Designing a minibinder against a phage baseplate plug protein

The target was a bacterial phage baseplate plug family protein, or possibly one domain of it: MTISTKLPLFSEDIYRYSVVLAGQVRYLRFYYNQRASSWHVDIENEGHQTVIKGLALVADYPMMQDYSITGWDGYLYLFPKSNAHLINLKDSKFTIAEHYELYHVYVPERDLE

The starting design was a minibinder of 66 residues: QEVEYYPTLTLDDDGNLVTETRRESDNELISRDTYSPGDPGVIGVLYSNPDLDDEVLDDILAEYLQ

Structure prediction before any mutation:
């Protein structure tokens, strides 16, 4: 069974919240990088130690799937809504929540072969 | 200027699962999502909420067992 968790997106310049991903409390911090013209996320574990810093949000790609990070399970996926296919992600600073949804996706260990 | 949000999870009078996001500094409601009992998103919401109330969980499971 695949578990997908919607990760809410907002339009504030820098924001954070906590969420449980694959059974672990994570602190997510989102910010818009003006130089890169893209949104980024930092992820911390429950003890506020860095899991990853400066992950650029990219649409239609399983972010962190190929990373070997101890204690991290699954991937992030920025999914375009039905009408978002015509919009360039680089132009999305204020509209990302209108045209995209962010998900964490994982398969619980008991369902793996 | 960094904004901190927190989630809450409740069950409304119609049996829907309601997630709300509030700002930590003043508890202002920022967003609300409502999931009907058959919504495929319910499972992910249940497993991702750090402050899930056992009473809310029991009510949701009772709704699903029909």
């Amino acid at each position: 069974m695949t578990i997908s968790t919607k990760l809410p997106l907002f339009s504030e310049d820098i924001y954070r919240y906590s969420v449980v991903l694959a059974g672990q409390v994570r602190y997510l911090r989102f910010y818009y990088n003006q130089r890169a013209s893209s949104w980024h996320v930092d992820i911390e574990n429950e003890g506020h130690q860095t899991v990853i810093k400066g992950l650029a949000l990219v649409a239609d790609y399983p972010m962190m799937q190929d990373y070997s990070i101890t204690g991290w399970d699954g991937y992030l996926y920025l999914f375009p809504k039905s009408n978002a296919h015509l919009i360039n992600l680089k132009d999305s600073k204020f509209t990302i929540a209108e045209h995209y949804e962010l998900y964490h996706v994982y398969v619980p260990e008991r369902d793996l072969e | 200027q960094e904004v901190e949000y927190y989630p809450t999870l409740t069950l409304d009078d119609d049996g829907n699962l309601v997630t709300e996001t509030r700002r930590e500094s003043d508890n202002e409601l920022i967003s609300r999502d409502t999931y009907s009992p058959g919504d495929p998103g319910v499972i992910g919401v249940l497993y991702s909420n750090p402050d899930l109330d056992d009473e809310v969980l029991d009510d949701i499971l009772a709704e699903y067992l029909q």

The site consisted of target strands spanning I3 to K6 and I14 to V20, the loop between them, and a few nearby residues. At the start, the binder's first strand paired with the target through backbone hydrogen bonds from V3 and Y5 to target I14 and R16. Binder Y5, T21 and I30 gathered around target F10, while binder Y47, S48 and P50 met the target near I3, T5 and V20.

All structures here were computed, and all binding outcomes were drawn from those models, with nothing measured. Each mutant was made from the best design so far, called the incumbent, and compared with it. Replacements always refer to the binder.

The first mutant combined T19R, in the second strand, with G41L, in the first helix. Neither old residue had a steady contact with the target. In this variant, the binder's predicted hold was stronger, and it became the incumbent. R19 hydrogen-bonded to the backbone of target K6, and L41 packed against target S4 and Y103. Binder D33 also gained a salt bridge to target K6, while binder Y47 left target I3. The longer side chains probably reached surface that the short ones could not, though their shares of the gain could not be separated.

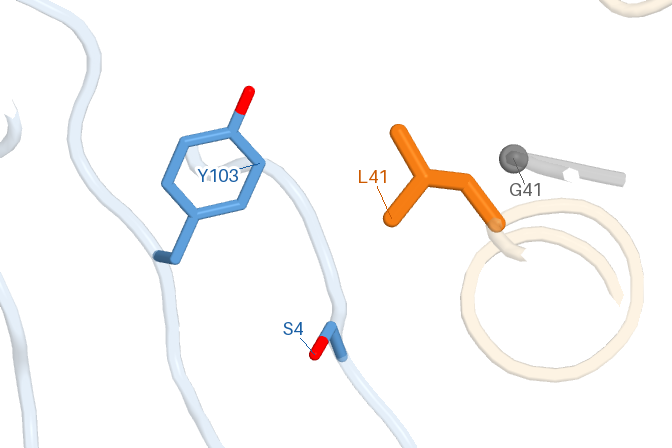
G41L beside target S4 and Y103, with the old side chain in gray, the new one in orange and target residues in blue. Throughout, dashed lines are the polar contacts of just the one model drawn; only those that persist from model to model count as bonds in the text.

E2A and Y5F came next. E2, in the opening loop, had rested on target I14 and R16 and formed a salt bridge with target R29. Y5 had packed against target F10 and Y15, with a backbone hydrogen bond to target R16. Judged against the incumbent, the modelled hold was neither firmer nor looser, and the pair was set aside. A2 touched target I14 and Y15 but lost the salt bridge. F5 kept the tyrosine's contacts and added target E12, and binder V3 picked up target Y15. Either the salt bridge mattered little or the new packing made up for it.

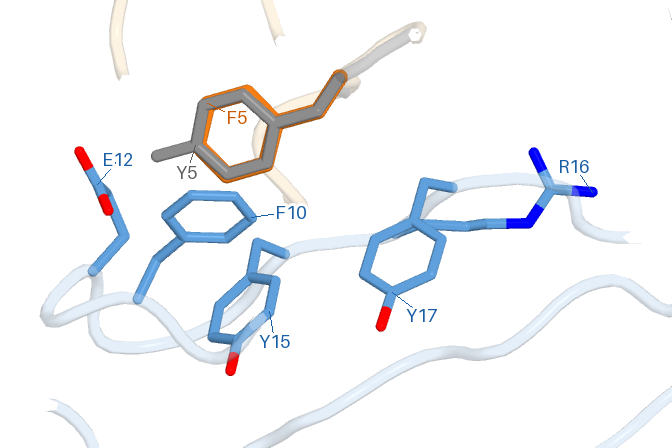
Y5F among target F10, E12, Y15 and R16.

Y5F was then tried alone, removing the hydroxyl from the ring that lay against target F10 and Y15. It brought no real shift in predicted binding and was not kept. F5 again added target E12, while binder D33 lost its salt bridge to target K6. The hydroxyl seemed dispensable, and comparison with the previous mutant suggested that E2A had cost little.

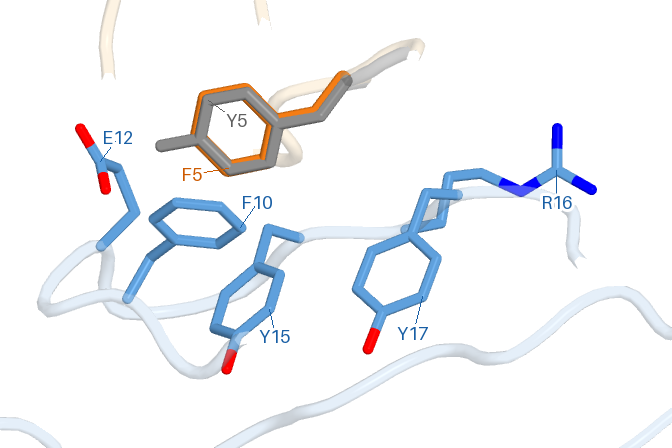
Y5F on its own, with target F10, E12, Y15 and R16.

I43A shortened a side chain in the first helix that had packed against target M1 and I3. With this replacement, the computed affinity stayed about where it was, so the incumbent stood. A43 only grazed those residues, but binder Y47 regained target I3. The tyrosine may have compensated, or this patch may simply have contributed little.

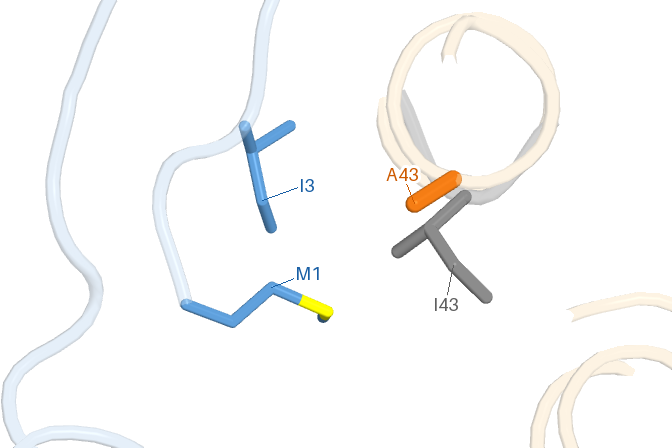
I43A next to target M1 and I3.

G44S added a small side chain to the first helix, where the glycine backbone had hydrogen-bonded to target T5. In this variant, the predicted hold was far weaker, and it was dropped. The complex could not be modelled reliably, so there were no new contacts to read. Glycine lets a helix lie very close to its partner, and even serine probably took up too much room.

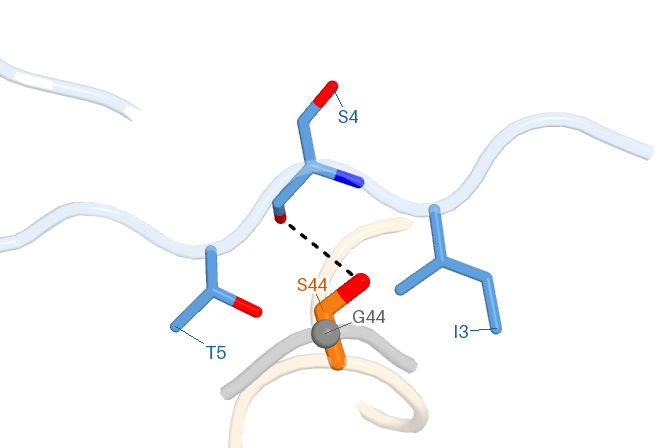
G44S near target I3, S4 and T5.

Another mutant paired E4K with S48N. E4, in the first strand, had lain against target R16. S48, in the first helix, had touched target T5 and made a backbone hydrogen bond to target V20. Against the incumbent, the expected hold was much looser, and neither replacement was kept. No trustworthy binding arrangement emerged. Lysine could have been repelled by the target's arginine, or asparagine could have crowded the backbone pairing, and this mutant could not distinguish the two.

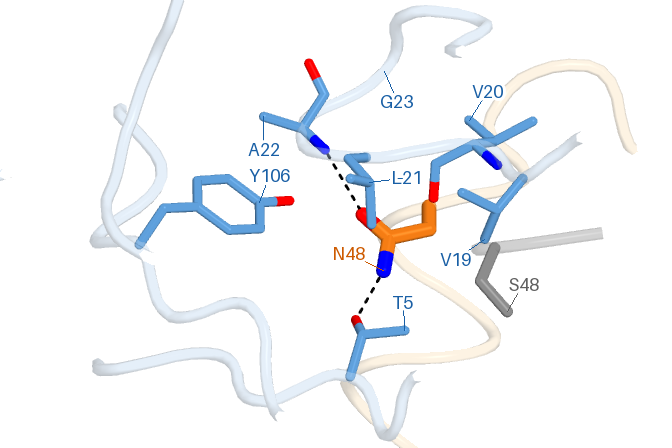
S48N with target T5, V19, V20 and their neighbours.

E2D and Y47K followed. E2 had its contacts with target I14, R16 and R29, whereas Y47, in the first helix, only brushed target V20. Introducing both gave essentially no shift in modelled binding, and the incumbent remained. D2 preserved the packing and the salt bridge, K47 lay against target I3, and binder V3 gained target Y15. The shorter acid apparently did the same job, and the tyrosine had little contact to lose at this stage.

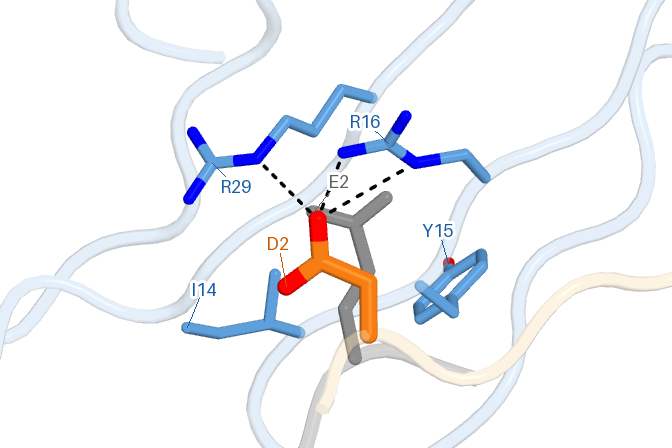
E2D beside target I14, R16 and R29.

P7N replaced a proline in the first strand that had made only glancing contact with target S18. With it, the predicted affinity rose, and this mutant became the incumbent. N7 touched target P8, Y17 and S18 only lightly, but binder R19 now packed on target P8. Such light contacts hardly explained the gain. Proline restricts the backbone and lacks an amide hydrogen, so removing it may have let the strand settle better.

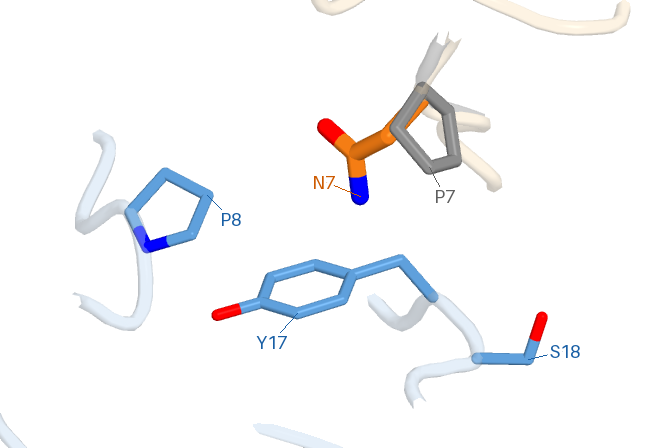
P7N near target P8, Y17 and S18.

S31L and V42L were made together. S31, in the third strand, had scarcely reached target F10, and V42, in the first helix, had no steady target contact. In this variant, the binder's computed hold was stronger, and both replacements were carried forward. L31 packed against target F10, L42 still had no steady contact, and binder P50 gained target S18. Covering more of the nonpolar ring was the most visible explanation, although leucine also suits a helix better than valine and may have helped indirectly at position 42.

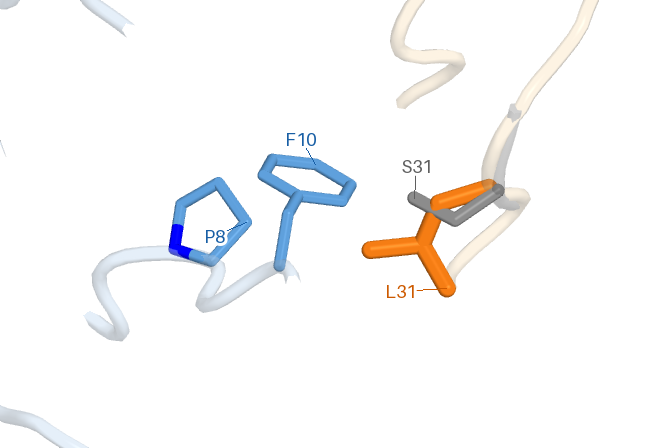
S31L beside target P8 and F10.

G44V put a branched side chain on the glycine whose backbone bonded to target T5. Judged against the incumbent, the predicted hold was far looser, and the glycine stayed. The model gave no dependable placement of the binder. Polar serine and nonpolar valine had now fared alike, which pointed to lack of space as the likely cause.

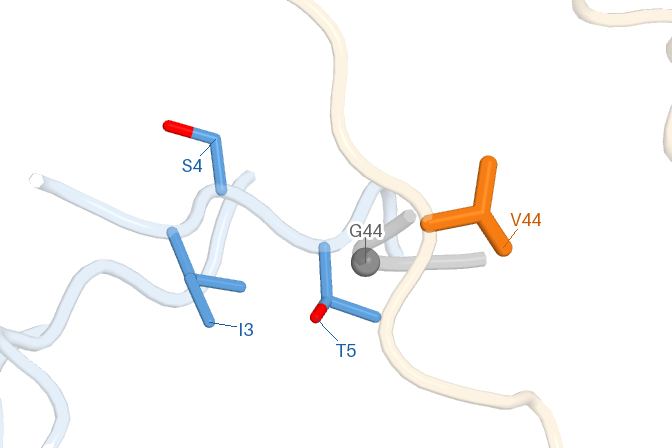
G44V near target I3, S4 and T5.

Y5F was tried again on the updated incumbent, where Y5 still lay against target F10 and Y15 and bonded to the backbone of target R16. Introducing it here gave an improvement in predicted binding, and it was adopted. F5 kept those contacts and added target E12, just as before, so the contacts did not explain the different outcome. The intervening replacements may have favored a less polar ring, but the evidence supported only a benefit in this particular background.

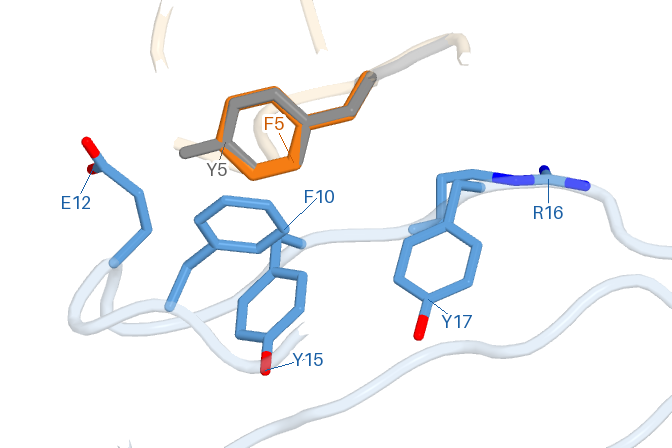
Y5F in the updated binder, with target F10, E12, Y15 and R16.

E2M removed the charge from the residue that packed on target I14, R16 and R29 and formed a salt bridge with the last of these. The modelled affinity stayed roughly where it was, and the replacement was not retained. M2 kept the packing and added target Y15, without the salt bridge. Together with the alanine and aspartate mutants, this suggested a tolerant position whose charge was optional.

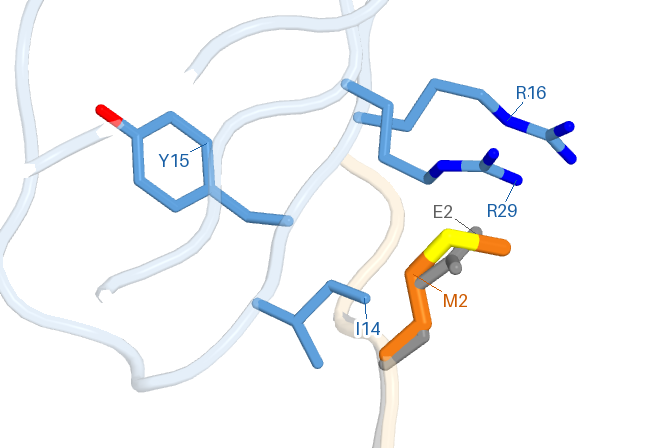
E2M among target I14, Y15, R16 and R29.

The next mutant carried L31K and L65R. L31 had packed against target F10, and L65, in the second helix, had just brushed target E113. In this variant, the expected hold was stronger, and it took over as the incumbent. K31 still packed on target F10, presumably through the hydrocarbon part of its side chain. R65 formed a salt bridge with target E113, and binder Y47 gained a hydrogen bond to that residue's backbone. Pairing a positive charge with the target's acidic end was a plausible reason, though neither replacement was tested alone.

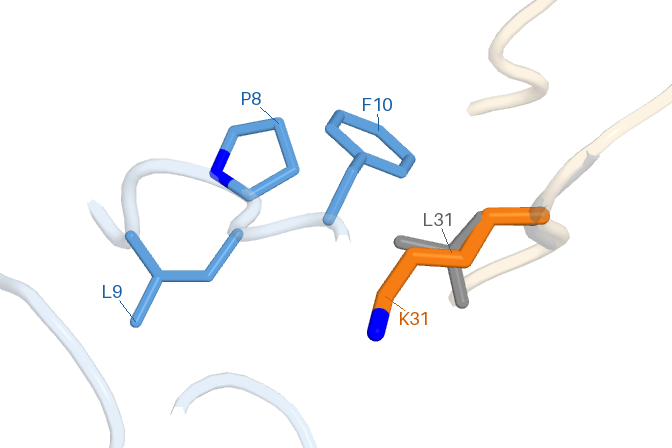
L31K beside target P8, L9 and F10.

Q1R was combined with S48E. Q1, at the binder's tip, had grazed target I14, and S48 had made its backbone hydrogen bond to target V20. Compared with the incumbent, the predicted hold was much looser, and the mutant was discarded. R1 still only grazed target I14, while E48 pressed against target T5 and V19 and lost the backbone bond. Binder Y47 left target L112 and E113, binder P50 left target S18, and binder I43 and Y47 now packed on target I3. The larger residue at 48 probably displaced the helix. That would also fit the S48N mutant, but both carried a second replacement.

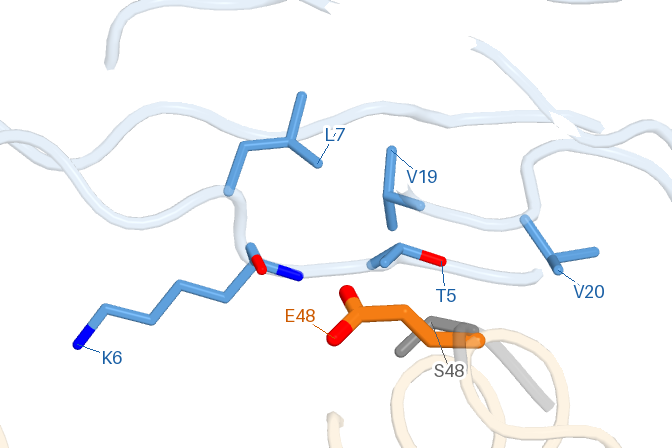
S48E with target T5, V19, V20 and their neighbours.

G44R and L61K introduced positive charges into the first and second helices. G44 had bonded to target T5, and L61 had barely reached target E113. Together they brought a steep decline in predicted binding and were not kept. No convincing complex was obtained. Given the serine and valine results, arginine at 44 was the likely cause, and the effect of L61K remained unknown.

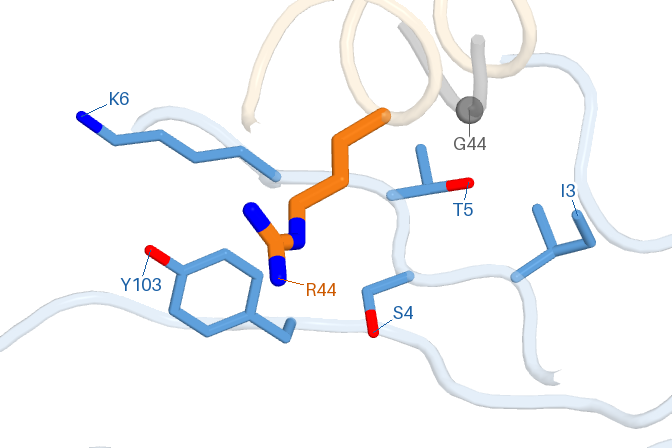
G44R near target I3, S4, T5, K6 and Y103.

Y47M came with P50Q. Y47 had packed on target L112 and hydrogen-bonded to the backbone of target E113. P50, in the loop after the first helix, had nestled against target S18, V19, V20 and V25. With this pair, the computed affinity fell sharply, and the incumbent stood. M47 only skimmed target V20 and Y106, Q50 only skimmed target V20 and V25, and binder R65 lost its salt bridge to target E113. Methionine lacks tyrosine's hydroxyl, and flexible, polar glutamine probably suited the valine patch less well than proline. Either could have been responsible. Y47K had been tolerated earlier, but in a design where Y47 lacked these contacts.

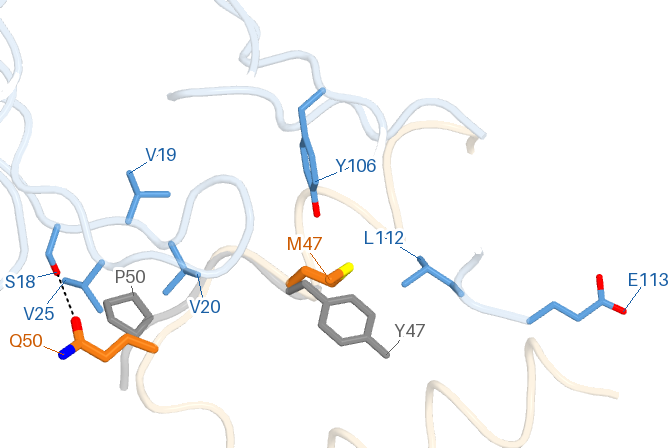
P50Q and Y47M with target S18, V19, V20, V25, Y106, L112 and E113.

G44R was also paired with Y47W, changing the glycine that bonded to target T5 and the tyrosine that held target L112 and E113. In this variant, the predicted hold was far weaker, and it was rejected. The binder again could not be placed with confidence. Every mutant that replaced G44 had ended this way, so the result said little about tryptophan at 47.

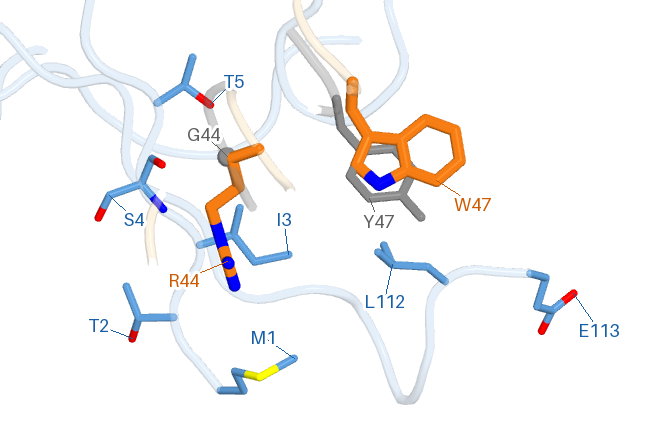
G44R and Y47W with target M1 to T5, L112 and E113.

I30P placed a proline in the third strand, where isoleucine had packed against target F10. Judged against the incumbent, the modelled hold was looser, and the isoleucine was retained. P30 made no steady target contact. Binder R23 and D33 gained salt bridges to target E12 and K6, respectively, but binder Y47 and R65 lost their bonds to target E113. Proline probably both uncovered part of the target's ring and distorted the strand, and the new salt bridges did not make up the loss.

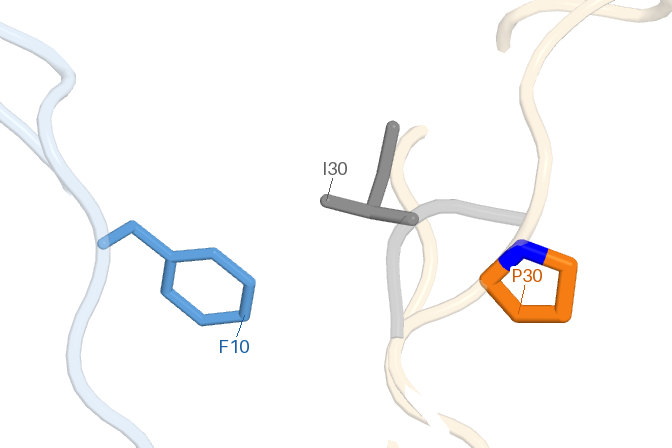
I30P beside target F10.

The best design overall was the incumbent established by L31K and L65R. It differed from the start by Y5F, P7N, T19R, S31K, G41L, V42L and L65R, and it was predicted to bind far better, with a confidently modelled interface.

Its sequence was: QEVEFYNTLTLDDDGNLVRETRRESDNELIKRDTYSPGDPLLIGVLYSNPDLDDEVLDDILAEYRQ

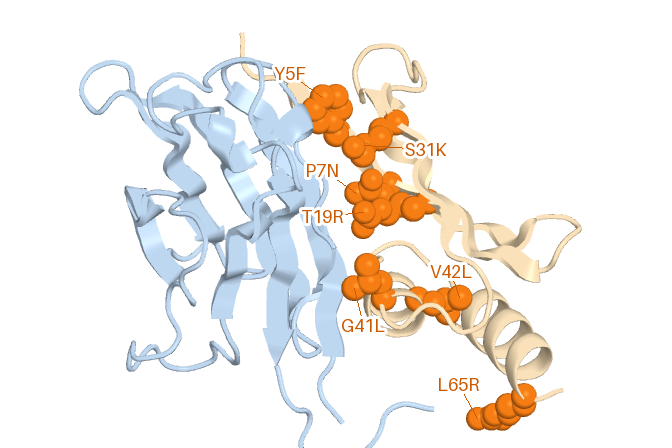
The whole final complex, with the target in pale blue, the binder in pale orange and side chains that differ from the start as orange spheres.

The predictions favored a binder that paired its first strand, through V3 and F5, with the backbone of target I14 and R16, and surrounded target F10 with the hydrocarbon portions of F5, T21, I30 and K31. Position 5 worked with an aromatic ring, phenylalanine being preferred only in the later background, and position 31 worked with leucine or lysine. Binder E2 and E4 formed salt bridges with target R16, and E2 with target R29 too, although positions 2 and 43 tolerated change.

Along the first helix, the models favored glycine at 44 against target T5 and, less certainly, a small serine at 48 bonding to the backbone of target V20. They also supported leucine at 41 against target S4 and Y103, tyrosine at 47 against target L112 and E113, and proline at 50 on the valine patch. Arginines at 19 and 65 reached the backbone of target K6 and the charge of target E113. These supporting positions were tested only in pairs, whereas asparagine in place of proline at 7 helped alone. Above all, the predictions argued against adding a side chain at 44. They also disfavored proline at 30, larger residues at 48, and giving up Y47 and P50 together.